The target is an archaeal glutaredoxin.

Target sequence: MKAEIWTWRACPYCKKAKQILKKNKIEFTEHVMDHNQAELTKIQHKYDHYTVPIILLGRKFIGGCDELIELEKSGKLN

Starting binder sequence: SITLILTEEEVMEVFERGMEAESKRDERRLLRLLARLARRNGVSEEEARKILRSILRDPEKYMSPENMRENEDGTYSITFLVN

Backbone model:
Amino acid sequence: MKAEIWTWRACPYCKKAKQILKKNKIEFTEHVMDHNQAELTKIQHKYDHYTVPIILLGRKFIGGCDELIELEKSGKLN
Amino acid sequence: SITLILTEEEVMEVFERGMEAESKRDERRLLRLLARLARRNGVSEEEARKILRSILRDPEKYMSPENMRENEDGTYSITFLVN
């Protein structure tokens, strides 16, 4: 399973989400959106999610860090 | 609303502590940090307590363009809703 994540540098939830993905050995592509607000706006409108991070697992939008934490806690990562 | 100007390191520390707070001790430690940062920004300790409660309620909210902006000097302006 491969993840995709849109982040900012100064974002602790983004840092936590990446830590969770690494801990669970999930490969991911990170899109750092600092200085690319136009593209971030497009992604936010596409998924109707207006905070960072924005996370896909296996091409499925799951939400942000809170949703990833819940998936880890429930044993549904991998 | 209340705006604080923070460095990248201060943003990370405030919101990491907010995300990870589990005890009254954690909350008191975060309040001490917030009070210090608030004072630098001309914001009262009473207002810092309101900021603490807002962060503890929903810290991810502030990771949005409506609440956080990067300034030209590399600091961040964070706008807190404190009602």

All structures and binding changes described here are computed predictions, not experimental observations.

The first mutant is E8L+Y76H, and its predicted binding is reduced. In the starting binder, E8 on helix 1 forms a salt bridge with target R9, Y76 on strand 3 hydrogen bonds to the same arginine, and both lie against target A10. The mutant cannot be placed reliably on the target. Leucine cannot pair with a charge and histidine has less reach than tyrosine, so either mutation could be responsible.

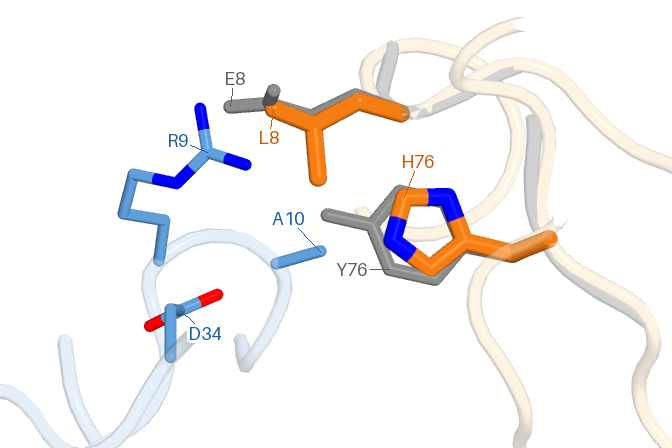
E8L+Y76H overlaid on the parent's pose, with old side chains in gray, new ones in orange and target R9, A10 and D34 in blue. Only one of the repeated predictions is pictured each time, with dashes for its possible hydrogen bonds; some don't hold up in repeat predictions, and the text doesn't count them.

M63F, in the binder's loop, is predicted to be damaging. M63 rests against target C11 and P12, and its backbone hydrogen bonds to that of target V52. No dependable complex emerges with phenylalanine. The rigid ring may be harder to fit into these surroundings than a flexible methionine.

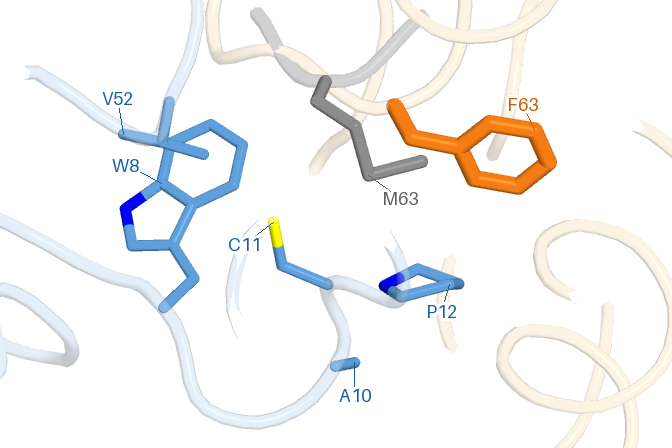
M63F overlaid on the parent's pose, near target W8, C11, P12 and V52.

With M19V, on helix 1, predicted binding is reduced. Binder M19 covers target P12 and Y13, whereas the mutant's position on the target is uncertain. Valine is shorter and less suited to a helix, so it may fail to reach this nonpolar patch or may unsettle the helix facing it.

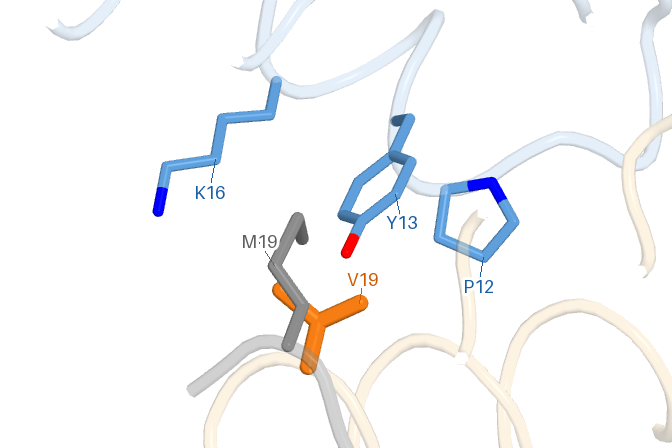
M19V beside target P12, Y13 and K16.

P65S+M68Y improves predicted binding and becomes the parent sequence. In the binder's loop, P65 sits against target W8, while S65 only grazes target W8, Q37, Q44 and Y50. On strand 2, Y68 keeps the methionine's contacts with target W8 and A10 and adds a hydrogen bond to the A10 backbone. Binder M63 also picks up target Y13. A ring that both packs and hydrogen bonds is a plausible source of the gain, but so is a more flexible loop, and this mutant does not separate them.

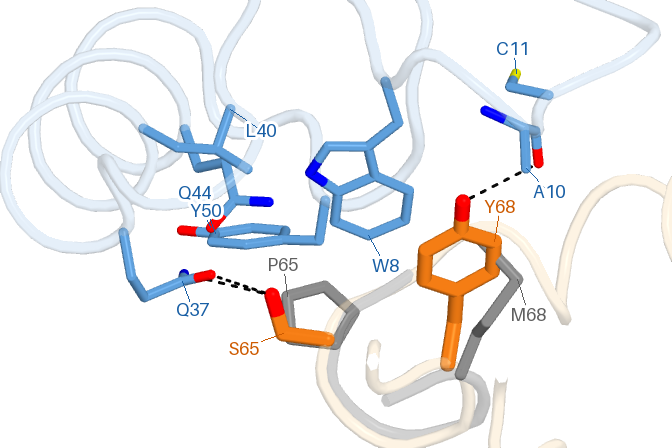
P65S+M68Y among target W8, A10, Q37, Q44 and Y50.

On this new parent sequence, M63F is predicted to be advantageous and is carried forward. F63 retains the contacts with target C11, P12 and Y13 and the backbone hydrogen bond to target V52, and it also reaches target W8. The same mutation is unfavorable in the starting binder, which suggests that P65S+M68Y changes the surroundings enough to accommodate the ring.

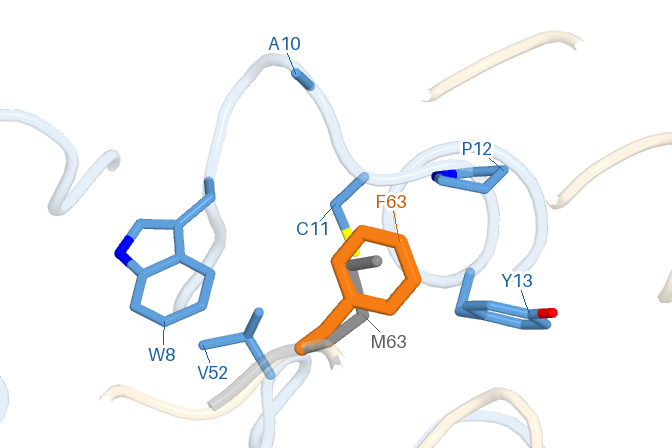
M63F with target W8, C11, P12, Y13 and V52.

Predicted binding is strongly reduced by M12L, on helix 1. Binder M12 stretches across target A10, C11, P12 and K15. Leucine keeps the rest but misses K15, and binder E16 loses its contact with target P12. Both side chains are hydrophobic, so the length and unbranched shape of methionine seem to be what matters.

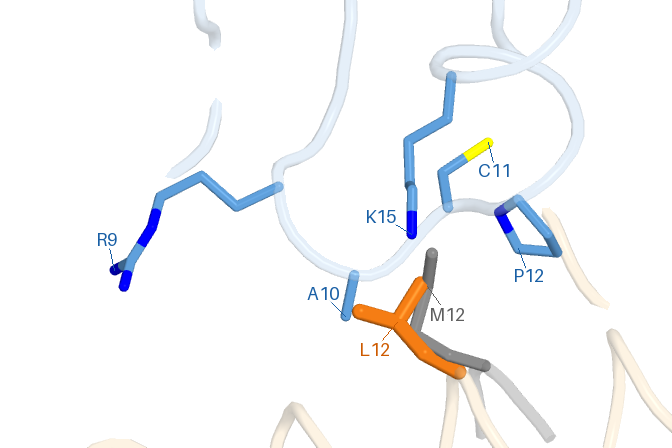
M12L facing target A10, C11, P12 and K15.

E70R, on strand 2, is predicted to be highly damaging. In the parent sequence, E70 lies near the like charge of target D34, so a positive residue might be expected to help. Instead, the mutant has no well-defined binding mode. The contacts do not explain this result.

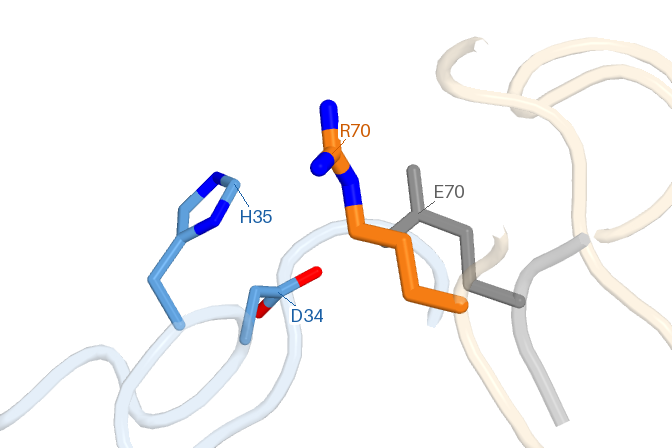
E70R next to target D34 and H35.

For E16Y+Y76V, predicted binding is greatly reduced. On helix 1, binder E16 touches target P12 and forms a salt bridge with target K15, whereas Y16 has no charge to offer and only skims P12. On strand 3, V76 keeps just a trace of the contact that Y76 makes with target A10. The lost salt bridge is a likely contributor, though the cost cannot be assigned to either mutation alone.

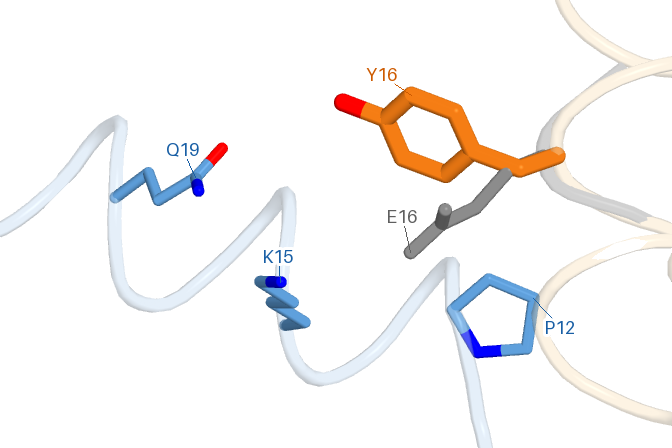
E16Y with target P12, K15 and Q19.

Y68M restores the original residue on strand 2, and predicted binding is sharply reduced. Binder Y68 lies against target W8 and A10 and hydrogen bonds to the A10 backbone, while the methionine mutant finds no reliable placement. Because S65 stays in place, this mutant shows that the tyrosine itself matters in the current parent sequence, probably through its ring, its hydroxyl or both.

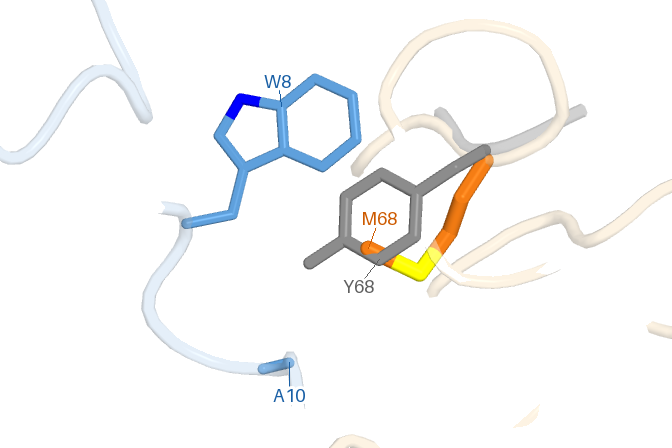
Y68M superimposed on the parent's pose, beside target W8 and A10.

The double mutation F15Y+F63Y is predicted to be severely damaging. Binder F15, on helix 1, contacts target P12 and Y13, and binder F63 shares that surface while extending to target W8 and C11. The mutant complex is too uncertain to read. Each mutation brings a hydroxyl to a largely nonpolar patch, where burying it could be costly, but their effects cannot be told apart here.

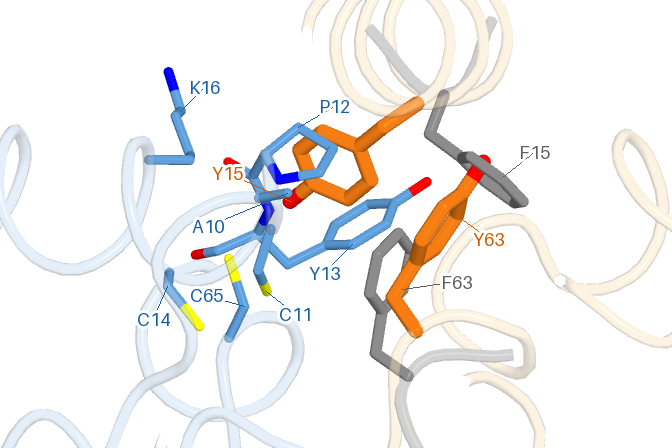
F15Y+F63Y superimposed on the parent's pose, around target A10, C11, P12 and Y13.

S64I, in the loop, reduces predicted binding. Binder S64 sits against target T51, and isoleucine exchanges that contact for one with target Y50. A larger hydrophobic group brings no net benefit, perhaps because a small polar residue better suits the loop's shape beside F63.

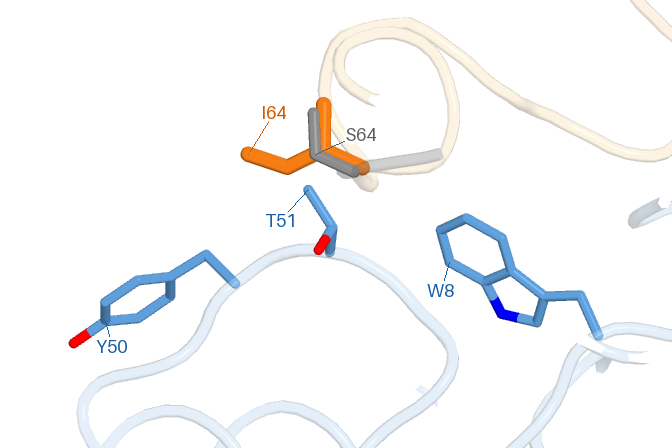
S64I near target W8, Y50 and T51.

With F15V, predicted binding is much reduced. The phenyl ring of binder F15 spans target P12 and Y13, and no trustworthy arrangement is found once it is gone. Aromatic rings pack well against proline, and valine is probably too small to cover the same area.

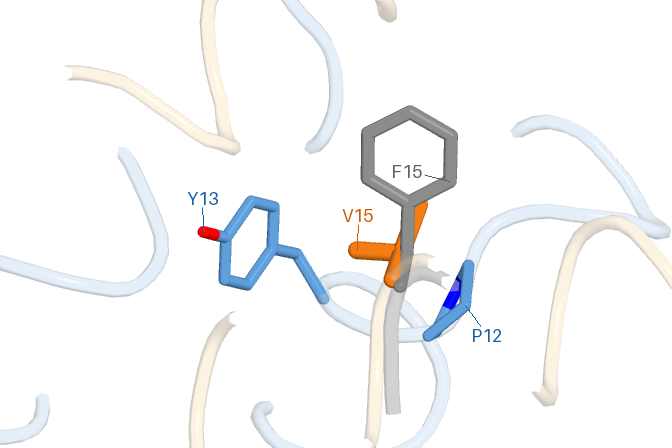
F15V opposite target P12 and Y13.

F63Y alone is predicted to be very damaging. Binder Y63 keeps the packing with target W8, C11, P12 and Y13 and the backbone bond to target V52. It even adds packing against target A10 and V52 and a hydrogen bond to the A10 backbone, so the contacts do not account for the loss. Possibly the hydroxyl is costly to remove from water, or competes with binder Y68 for that backbone. This mutation could suffice to explain F15Y+F63Y, leaving the effect of F15Y unknown.

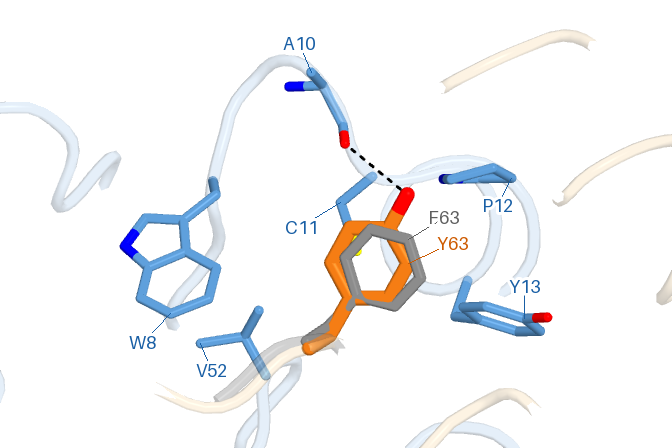
F63Y among target W8, A10, C11, P12, Y13 and V52.

E70K leaves predicted binding heavily reduced. Lysine removes the like-charge pairing of binder E70 with target D34, yet the mutant cannot be positioned with any certainty. Arginine behaves the same way. One possible reason is repulsion from target R9, which forms a salt bridge with E70 in the starting binder, although that bridge is absent in the current parent sequence.

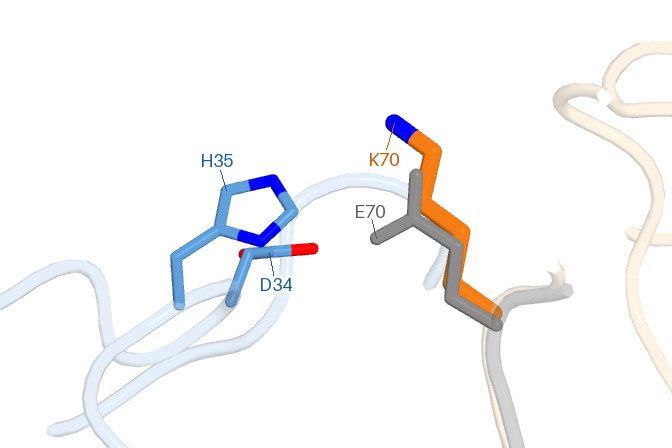
E70K overlaid on the parent's pose, near target D34 and H35.

The F15I mutant shows a large reduction in predicted binding. The packing of binder F15 against target P12 and Y13 gives way to a poorly defined complex. Isoleucine is larger than valine but is also unfavorable, suggesting that this site needs the breadth of a flat ring more than hydrophobicity alone.

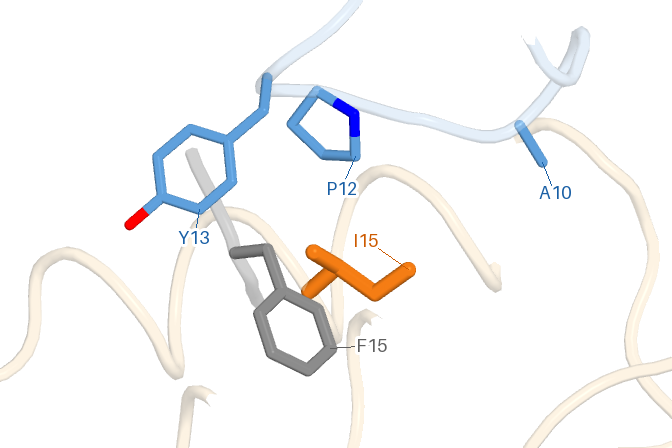
F15I with target A10, P12 and Y13.

N67F, in the loop, is predicted to be advantageous and joins the parent sequence. Neither asparagine nor phenylalanine makes a persistent contact with the target, so direct interactions do not explain the gain. The effect may be indirect, for example through the conformation of the loop leading into binder Y68.

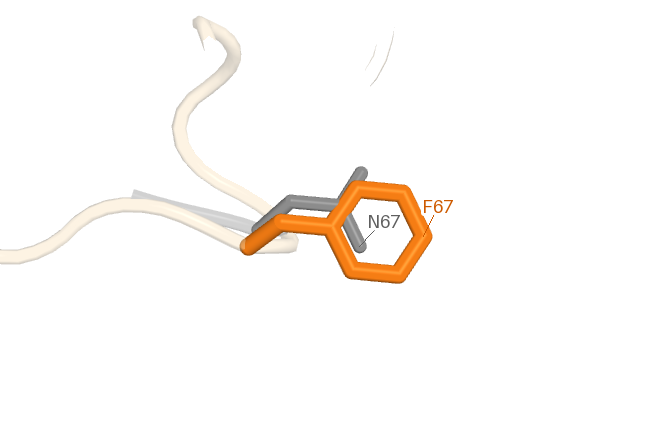
N67F, with no target residue near enough to be drawn.

Predicted binding is improved by Y76I, on strand 3, and the mutation is kept. Binder Y76 touches target A10, while I76 has no lasting contact with the target. Elsewhere, binder E8 now packs against target R9 and comes near the like charge of target D34, and binder E70 gains packing with D34. Packing is lost between binder M19 and target K16, binder E60 and target D66, and binder Y68 and target A10. The binder appears to settle toward R9 and D34, which may underlie the improvement.

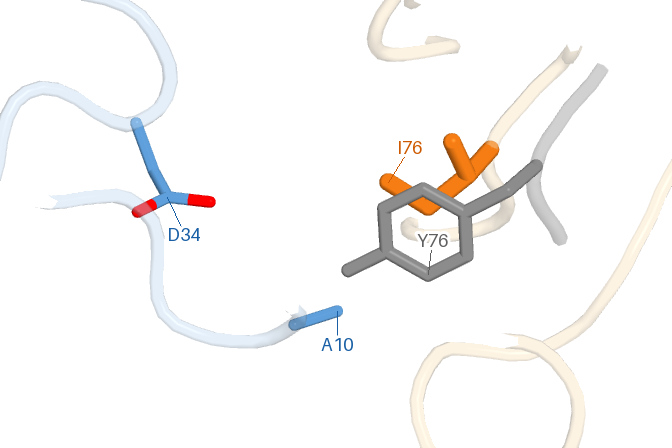
Y76I with target A10 and D34.

S64W is predicted to be damaging. The tryptophan keeps the serine's contact with target T51 and adds target Y50. Binder F63 also regains a contact with target W8 that has lapsed in the parent sequence, but binder E8 loses its packing against target R9. As with isoleucine, reaching Y50 does not pay, and bulk here may disturb how the loop seats the binder.

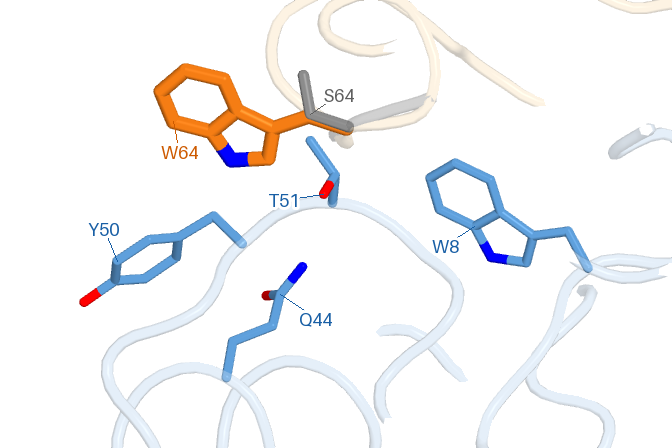
S64W near target W8, Q44, Y50 and T51.

E70Y leaves predicted binding essentially unchanged, and the parent sequence retains E70. By now this glutamate packs against target D34 and H35 and hydrogen bonds to both the backbone and side chain of H35. Tyrosine keeps the packing, removes the like-charge pairing with D34 and hydrogen bonds to target R9 in place of H35, while binder P59 loses contact with target Y13. These changes appear to balance, so a negative charge does not seem essential at this position.

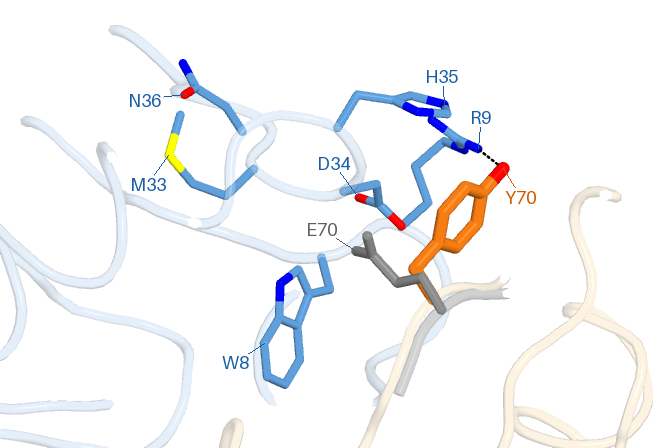
E70Y among target R9, M33, D34, H35 and N36.

The best design overall is M63F+P65S+N67F+M68Y+Y76I. Its predicted binding is greatly improved over that of the starting binder, and its interface is modelled with confidence.

Final binder sequence: SITLILTEEEVMEVFERGMEAESKRDERRLLRLLARLARRNGVSEEEARKILRSILRDPEKYFSSEFYRENEDGTISITFLVN

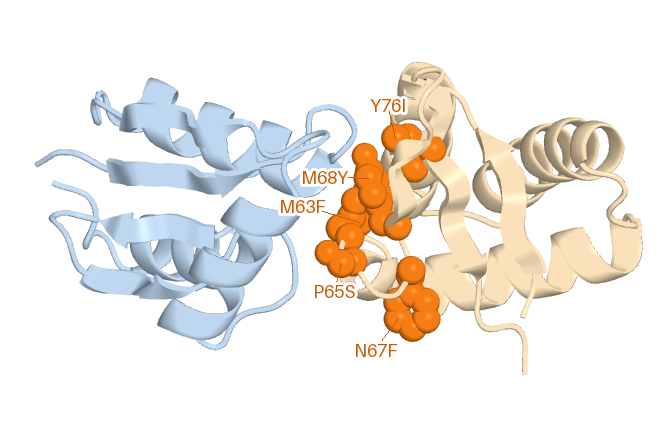
The final complex, with the target in pale blue, the binder in pale orange and side chains that differ from the start as orange spheres.

The predictions favor a binder that covers the target's W8, A10, C11, P12 and Y13 with closely fitted, mostly nonpolar side chains. On helix 1, this means long, flexible methionines at positions 12 and 19 and a phenyl ring at 15. In the loop, it means phenylalanine at 63, with its backbone hydrogen bonded to target V52, while binder P59 and E60 lie against target Y13. Tyrosine is favored at 68, against target W8. These choices appear to depend on one another, since F63 helps only once P65S+M68Y is present.

Around that core, the modelled interface is polar. Binder E8 and E16 form salt bridges with target R9 and K15, respectively, although neither is mutated on its own. Binder S65 hydrogen bonds to target Q37, and a small serine is preferred at 64, beside target T51. Position 70 accepts glutamate or tyrosine, both able to hydrogen bond while packing against target D34 and H35. Binder F67 and I76 are favored even without sustained target contact.

The predictions argue against branched aliphatic replacements at binder positions 12, 15 and 19, a ring hydroxyl at 63, bulky hydrophobic residues at 64 and a positive charge at 70. On this target, neither an added contact nor an apparently complementary charge is enough to ensure better predicted binding.